# Shaping an antibody against ferrous iron transport protein A

The target is ferrous iron transport protein A from Eubacteriales, a small protein associated with bacterial iron uptake. Its site combines largely nonpolar strands with neighboring loops and a helix, bordered by arginines.

Target sequence: MELGLDAMAPGQRGRIATLVGSGPMARRLGDLGFVQGTGITCLYRSPAGDPTAYGIRGTVIALRKQDAARVRVRL

Starting antibody Fv: VH: QVQLQQSGPELVKPGVSVKISCKASGYDFTTYQMYWVKQRPGQGLEWIGWILPEVGYAKYNEKFKGKATLTADTSSSTASMQLSSLTSEDSAVYFCARNRGSGMRYWGQGTSVTVSS VL: DIVLTQSPASLAVSLGQRATISCRASESVDDDDEINLNWYQQKPGQPPKLLIYRASYLASGIPARFSGSGSRTDFTLTINPVEADDVATYYCQQSDFGSQTFGSGTKLEIK

This is the structural model for those sequences.
């Protein structure tokens, strides 16, 4: 099942399928390890509902929904 | 270019609290963890914890729960660590650091805390 | 809790020779096909400096005479050839979402 990274719930694990879009943010996400096959975990959603913390390559990255939606994940 | 500037040295008495600041520039302060690391004179490096600024998500080394409190102010791009109930064992240099991937690529210059009797 | 044990605690190496520093983890640090084991150099009065990330990748601006290898529980930092500027203490470090661990450190001197 494939979904946007923004739709992952805390505790879910998946692997990056694709990165949608182009430009500086897409390039930055790729540089951070948001590439096909990389494992990703949704760790914590801010009480306000945004941004959300994700675990990738042993680090934690905060992304807002608009940026997370560019990333497709397969559970 | 990424820079982390820490507050100056602290000389304090036992039992009080101290707050160390780390001002970040050159990157999106809210995206990345800010790590805190302790080093006592002549000793190795010890992880204290990290904070993810805007999310407010923090994680602590169990040894430092109750000793250290990590906060961040996104409007000033400043991470802070408060050390409470200071003892001589808290005398150390404290570093802030930001990761790039799994490695701590960027480090503050260190803040010396001396707890004198 | 992962414990990182470095050996030796100190070593002296002649200029131009090879230095080898070991880091052993109490349990495997390989998770989801990622190895999050890093190496740092620290000179007195300075913050640590990242040398190697993900066990074997050279950090930007670090000379190629530094290299890292290993997997699971056994990791090695190699400096070849050793130069005078390499006098420092070296730390391995494991990175995980829930915790960070530094090794005990290895002091390198020129004999």
């Amino acid at each position: 099942m494939e979904l946007g990274l923004d739709a992952m719930a805390p505790g879910q694990r998946g692997r990056i399928a694709t990165l949608v879009g182009s430009g500086p943010m897409a390039r930055r996400l790729g540089d951070l390890g948001f590439v096909q096959g990389t494992g990703i975990t949704c760790l914590y959603r801010s009480p306000a509902g945004d941004p959300t913390a994700y675990g990738i390559r042993g680090t934690v990255i905060a992304l807002r929904k608009q940026d997370a939606a560019r990333v497709r994940v397969r559970l | 270019q990424v820079q982390l500037q820490q507050s100056g040295p602290e000389l304090v008495k036992p039992g009080v609290s101290v707050k160390i600041s780390c001002k970040a520039s050159g990157y999106d302060f809210t995206t990345y963890q800010m790590y805190w690391v302790k080093q006592r004179p002549g000793q190795g490096l010890e992880w204290i914890g990290w904070i993810l600024p805007e999310v407010g998500y923090a994680k602590y080394n169990e040894k430092f729960k109750g000793k250290a409190t990590l906060t961040a102010d996104t409007s000033s791009s400043t991470a802070s660590m408060q050390l409470s109930s200071l003892t001589s064992e808290d005398s150390a240099v404290y570093f802030c650091a930001r990761n790039r991937g799994s490695g701590m690529r960027y480090w503050g210059q260190g803040t010396s805390v001396t707890v004198s009797s | 809790d992962i414990v990182l044990t470095q050996s030796p605690a100190s070593l002296a190496v002649s200029l131009g020779q090879r230095a080898t520093i070991s880091c052993r983890a109490s349990e495997s640090v390989d998770d989801d096909d990622e190895i999050n084991l890093n190496w740092y150099q620290q000179k007195p009065g300075q913050p640590p400096k990242l040398l190697i990330y993900r066990a074997s990748y050279l950090a930007s601006g670090i000379p190629a005479r530094f290299s890292g290898s290993g997997s699971r529980t056994d990791f090695t930092l190699t400096i070849n050839p050793v130069e005078a500027d390499d006098v420092a203490t070296y730390y391995c470090q494991q990175s995980d979402f829930g915790s960070q661990t530094f090794g005990s450190g290895t002091k390198l001197e020129i004999k």

Every complex here is a computed model, and every outcome is a prediction rather than a measurement. Binder residues carry HC (heavy chain) or LC (light chain) and are numbered sequentially along each chain; unprefixed residues belong to the target.

## The central strands and their surroundings

What does HC p.Asp28Ala/p.Leu52Phe do to the starting design? HC Asp28 has no steady partner, while HC Leu52 rests against Ala53 and Ala62. The predicted effect is strongly negative, and no reliable binding pose emerges. The ring may crowd the strands, though the two mutations cannot be separated.

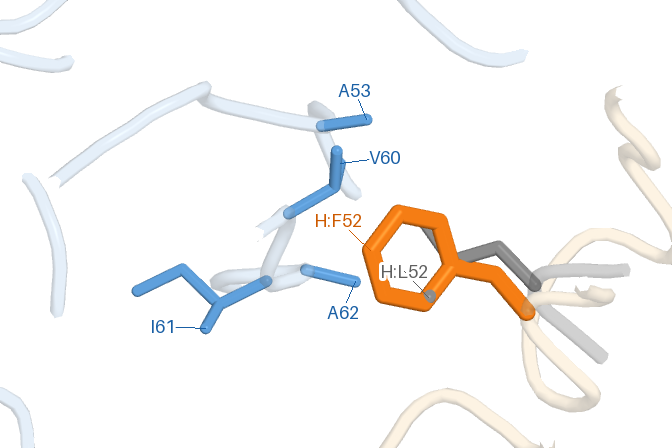
HC p.Leu52Phe near Ala53 and Ala62, with the old side chain gray, the new one orange and target residues blue. The close-ups each come from a single predicted structure, whose polar contacts are dashed; the text counts only contacts that most of the models share.

HC Gln33 touches Val60 and hydrogen-bonds to its backbone. How does HC p.Gln33Ser compare? It is predicted to bind better and becomes the running best. Serine keeps those interactions and adds a backbone-to-backbone hydrogen bond with Val60, probably because a small side chain lets the loop approach. HC Asp28 gains a salt bridge to Arg28 and HC Tyr35 a bond to Thr59, although LC Glu34 leaves Arg57.

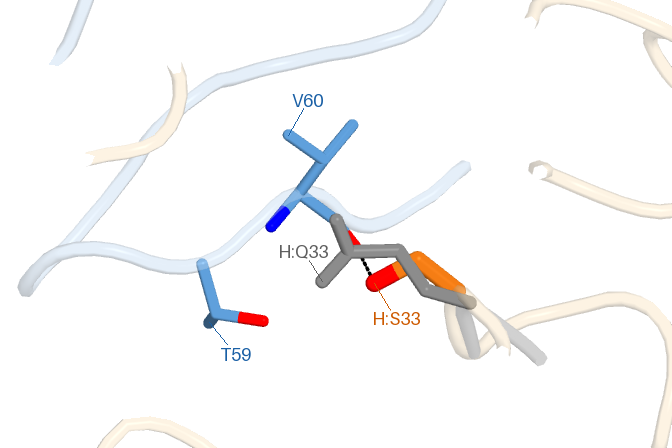
HC p.Gln33Ser beside Thr59 and Val60.

What about HC p.Ser33Phe/p.Val55Met with LC p.Ser95Gly? HC Ser33 holds Val60, HC Val55 touches Tyr44 and Pro51, and LC Ser95 bonds to the Gly58 backbone. The calculation strongly disfavors the combination and finds no trustworthy arrangement. Phenylalanine plausibly obstructs the backbone pairing, but the other mutations may contribute.

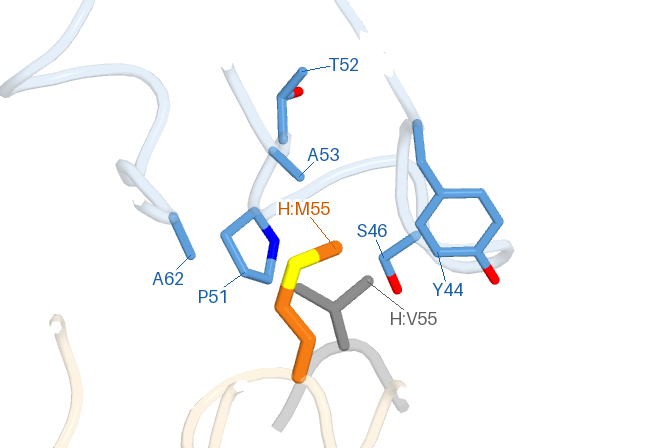
HC p.Val55Met near Tyr44, Ser46 and Pro51.

What happens when HC p.Glu54Met and LC p.Asp32Tyr/p.Glu34Asn remove three acids? HC Glu54 pairs with Arg64, LC Asp32 with Arg15, and LC Glu34 bonds to the Gly39 backbone. The predicted effect is neutral, so the running best stays. Methionine lies against Pro51, Ala62 and Arg64, tyrosine covers Arg13 through Arg15, and asparagine grazes Thr38 and Gly39. Added packing may offset the lost salt bridges.

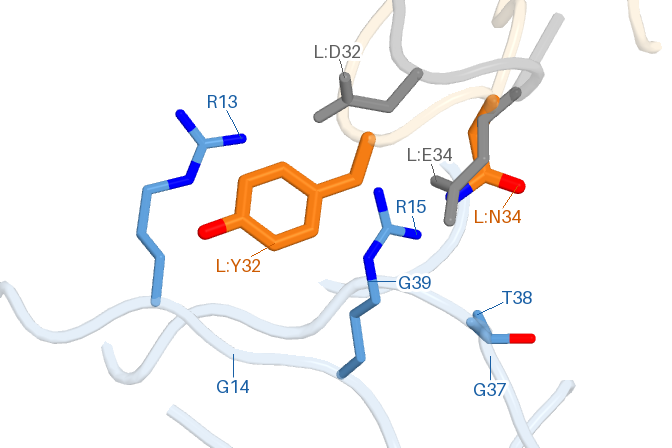
LC p.Asp32Tyr/p.Glu34Asn near Arg13, Arg15 and Gly39.

HC Thr31 pairs its backbone with that of Ala62. What follows from HC p.Thr31Asp? The variant is predicted to bind more weakly. Aspartate keeps the pairing and forms a salt bridge with Arg28, but HC Asp28 loses its own, suggesting that the acids compete for one partner.

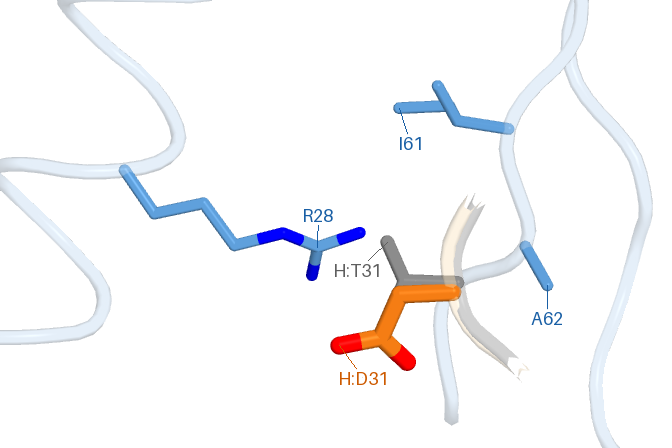
HC p.Thr31Asp beside Arg28 and Ala62.

How does HC p.Leu52Phe fare with LC p.Arg54Gly? HC Leu52 now touches Ala53 and Val60 through Ala62, while LC Arg54 lies against the like-charged Arg57. The pair underperforms badly in silico, without a dependable pose. Any relief from repulsion is insufficient, and suspicion again falls on phenylalanine, though it is not tested alone.

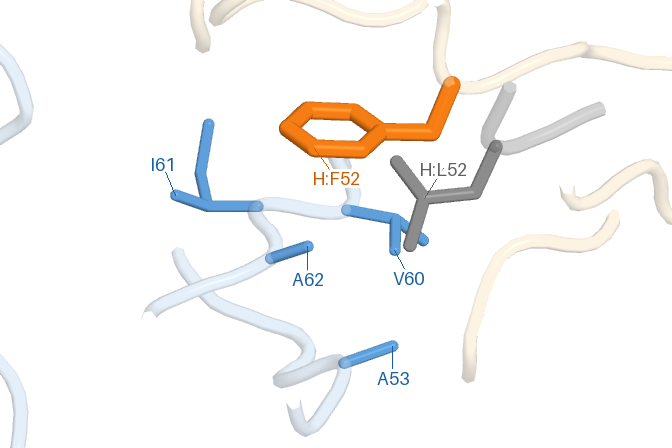
HC p.Leu52Phe among Ala53, Val60, Ile61 and Ala62.

And HC p.Ser33Leu/p.Arg100Asn? HC Ser33 bonds to Val60, whereas HC Arg100 only brushes Asp31, Leu32 and Thr59. This design is predicted to bind far worse, and its placement is uncertain. Bulk at HC position 33 is the likelier cause, given how closely the backbones meet.

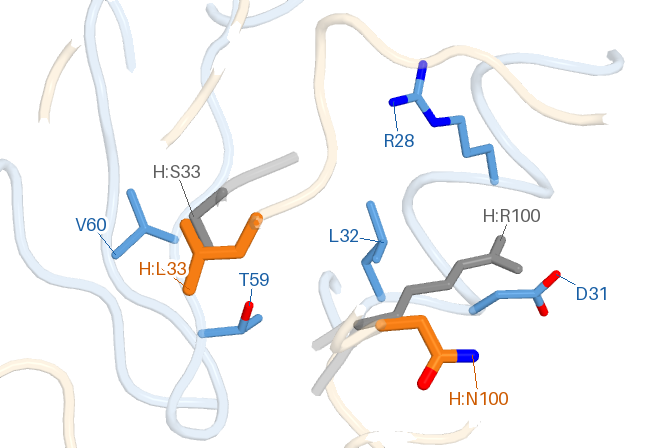
HC p.Ser33Leu/p.Arg100Asn near Asp31, Leu32, Thr59 and Val60.

## The light chain and the turn at Gly58

LC Gly98 makes no lasting contact. What does LC p.Gly98Tyr bring? Predicted binding is about the same, and the mutation is not kept. The ring reaches Leu43, but LC Ser95 loses its bond to Gly58, perhaps an even trade.

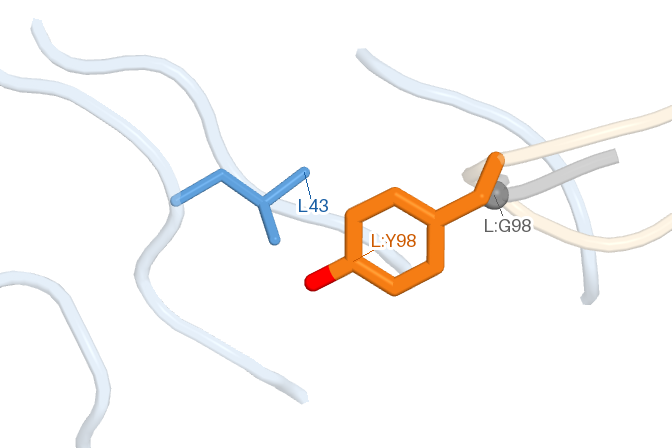
LC p.Gly98Tyr beside Leu43.

What comes of LC p.Asp32Gly/p.Glu34Asp/p.Asn36Leu, whose original residues meet Arg15, Gly39 and Arg57, respectively? The calculation has no clear preference, leaving the running best in place. LC Asp34 forms a salt bridge with Arg57, which the leucine also touches. That gain may balance the lost bridges to Arg15 and Arg28 and the lost bond to Thr59.

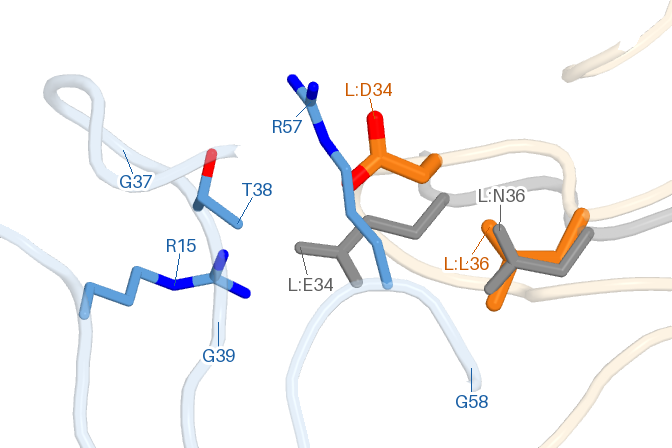
LC p.Glu34Asp/p.Asn36Leu near Gly39, Arg57 and Gly58.

HC Tyr35 hydrogen-bonds to Thr59, and LC Arg54 leans on Arg57. How do HC p.Tyr35Phe and LC p.Arg54Lys fare together? The predicted effect is negative. Phenylalanine touches Thr59 without bonding, while lysine keeps the repulsion and loses the packing. Either could be responsible, and new hydrogen bonds from HC Asn99 and HC Gly101 apparently do not compensate.

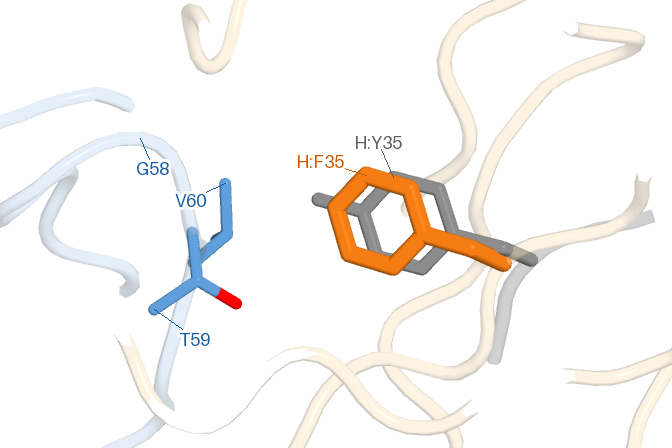
HC p.Tyr35Phe beside Gly58, Thr59 and Val60.

## The Tyr44 patch, the helix and the charged rim

What if HC p.Tyr57Leu replaces the ring lying against Tyr44 and Ala53? Predicted binding hardly moves, and tyrosine stays. Leucine only skims those residues, while HC Asn99 gains a hydrogen bond to Thr59 that may help offset the thinner packing.

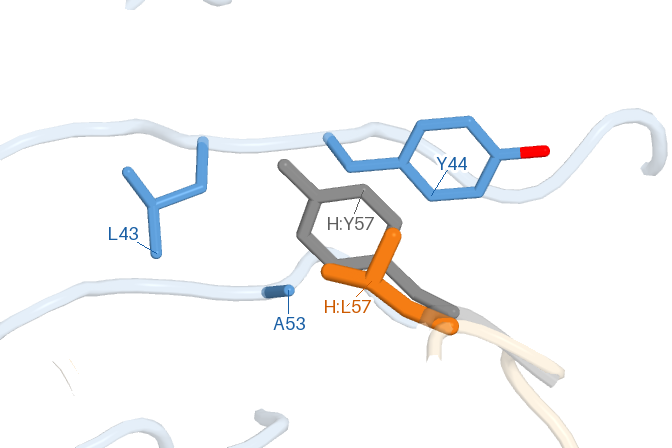
HC p.Tyr57Leu near Leu43, Tyr44 and Ala53.

Where does HC p.Thr31Ile/p.Arg100Ser with LC p.Ser95Asn lead? HC Thr31 pairs with Ala62, HC Arg100 grazes the helix and Thr59, and LC Ser95 bonds to Gly58. The trio outperforms the running best in silico and is carried forward. Isoleucine keeps the backbone bond and settles against Arg28, while the other new residues make only faint contact. Nonpolar packing along the arginine's stem is a plausible gain, as is new contact between LC Phe97 and Thr59, but no single mutation can claim the credit.

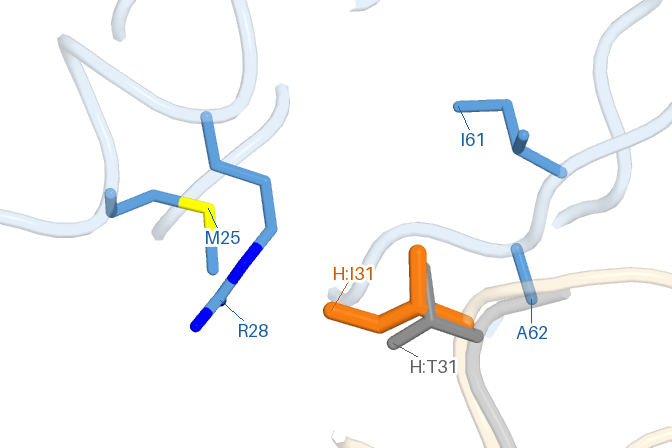
HC p.Thr31Ile near Met25, Arg28 and Ala62.

With HC Ile31 touching Arg28 and bonded to Ala62, what does HC p.Ile31Lys do? The variant is predicted to bind far more weakly. Lysine finds a salt bridge with Asp67 but gives up both earlier interactions. Repulsion from Arg28 may push it away and break the backbone pairing.

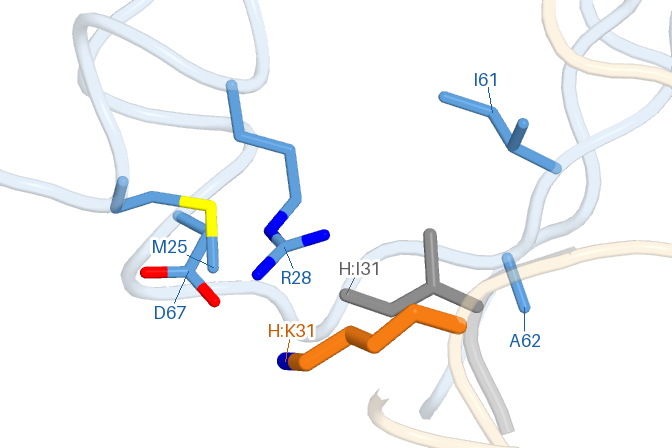
HC p.Ile31Lys near Arg28, Ala62 and Asp67.

HC Val55 meets Tyr44 and Pro51, and LC Asn36 meets Arg57. What about leucine at both, HC p.Val55Leu with LC p.Asn36Leu? The pair is favored by the calculation and joins the running best. HC Leu55 extends its contacts to Ser46 and Ala53, LC Leu36 stays against Arg57, and LC Glu34 trades Gly39 for a salt bridge with Arg57. Fuller packing and the recovered charge pair may both help.

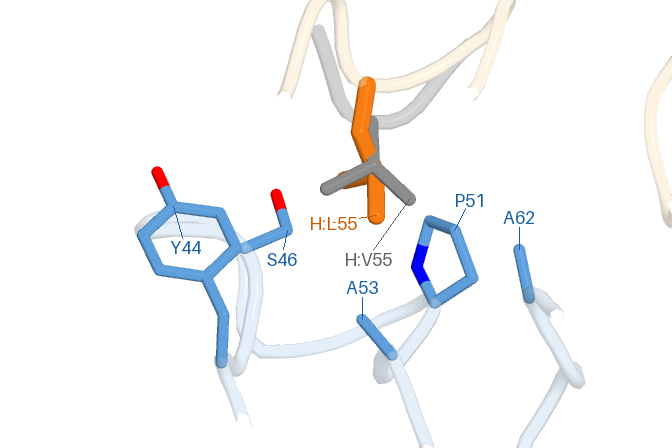
HC p.Val55Leu among Tyr44, Ser46, Pro51 and Ala53.

How does a larger ring, HC p.Tyr32Trp, sit where tyrosine touches Arg28 and Leu32? It underperforms in silico. Tryptophan retains only Leu32, while HC Ile31 leaves Arg28 and HC Leu55 leaves Ala53, suggesting that the bulk shifts nearby loops.

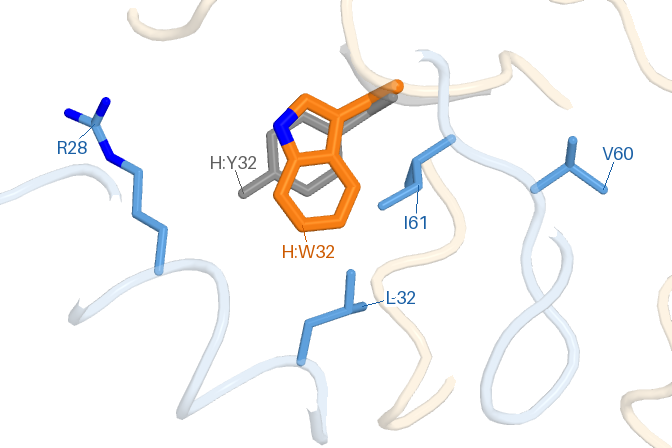
HC p.Tyr32Trp beside Arg28 and Leu32.

LC Glu34 pairs with Arg57. What does shortening it through LC p.Glu34Asp change? The predicted effect is neutral, and glutamate remains. Aspartate keeps the salt bridge and lies against Arg57, so either length seems to serve.

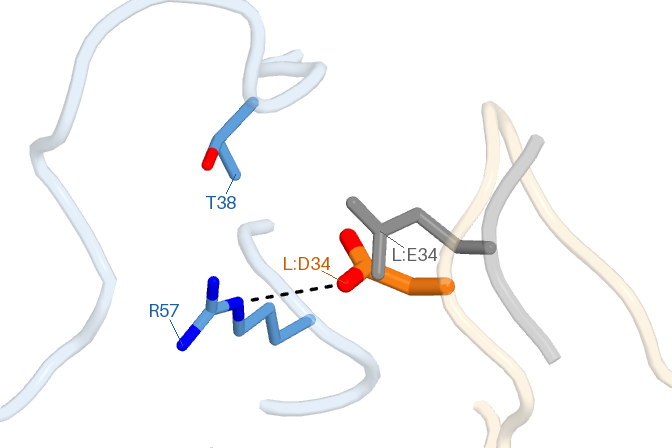
LC p.Glu34Asp near Thr38 and Arg57.

What results from HC p.Tyr57Leu/p.Ser100Lys with LC p.Asp32Gly? HC Tyr57 covers Leu43, Tyr44 and Ala53, HC Ser100 brushes Leu32 and Thr59, and LC Asp32 pairs with Arg13. The combination is predicted to bind worse. Leucine keeps only Tyr44, neither lysine nor glycine has a steady partner, and LC Phe97 loses Leu43 and Val60. The leucine and glycine each appear in earlier neutral rounds, so accumulated losses, the lysine or the changed background may be responsible.

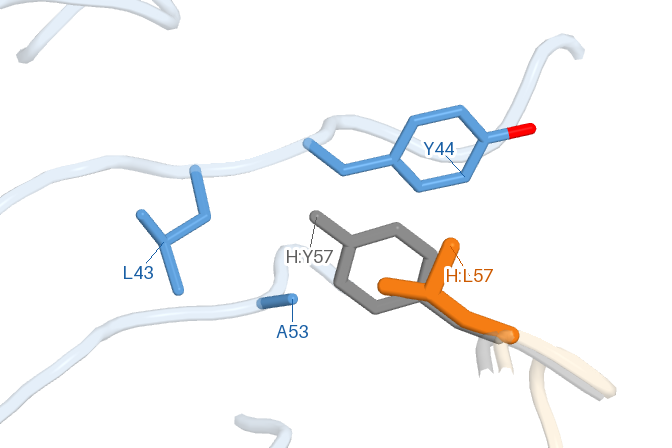
HC p.Tyr57Leu beside Leu43, Tyr44 and Ala53.

## The interface as a whole

The best design carries HC p.Thr31Ile/p.Gln33Ser/p.Val55Leu/p.Arg100Ser and LC p.Asn36Leu/p.Ser95Asn. It is predicted to bind far better than the start, with a confidently modeled interface.

Final sequence: VH: QVQLQQSGPELVKPGVSVKISCKASGYDFTIYSMYWVKQRPGQGLEWIGWILPELGYAKYNEKFKGKATLTADTSSSTASMQLSSLTSEDSAVYFCARNSGSGMRYWGQGTSVTVSS VL: DIVLTQSPASLAVSLGQRATISCRASESVDDDDEILLNWYQQKPGQPPKLLIYRASYLASGIPARFSGSGSRTDFTLTINPVEADDVATYYCQQNDFGSQTFGSGTKLEIK

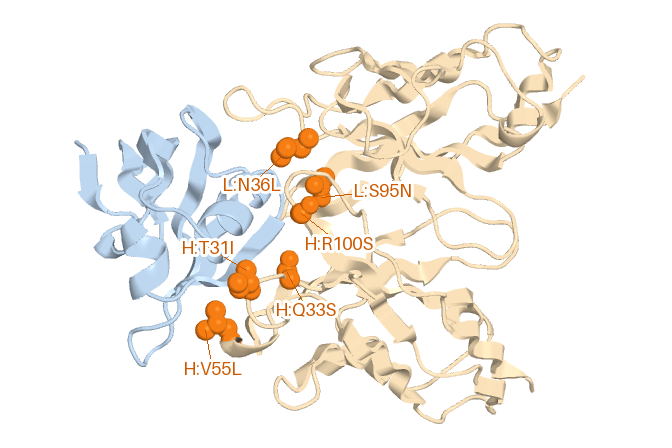
The final complex, with the target pale blue, the binder pale orange and side chains that differ from the start as orange spheres.

The predictions favor backbone pairing with Val60 and Ala62, supported by a small serine at HC 33, the one improvement isolated by a single mutation, and an uncharged residue such as isoleucine at HC 31. Around this they favor fitted nonpolar packing: HC Leu52 and HC Trp50 on the strands, HC Leu55 by Tyr44 and Pro51, HC Tyr32 on the helix, and LC Phe97 across Leu43 and Gly58. HC Tyr35 adds a hydrogen bond. Acids at HC 54 and LC 31 through 34 meet the bordering arginines, although this rim tolerates some exchange.

The calculations disfavor either charge at HC 31 and tryptophan at HC 32. On the evidence of combined mutations, they also argue against bulky residues at HC 33 and phenylalanine at HC 52.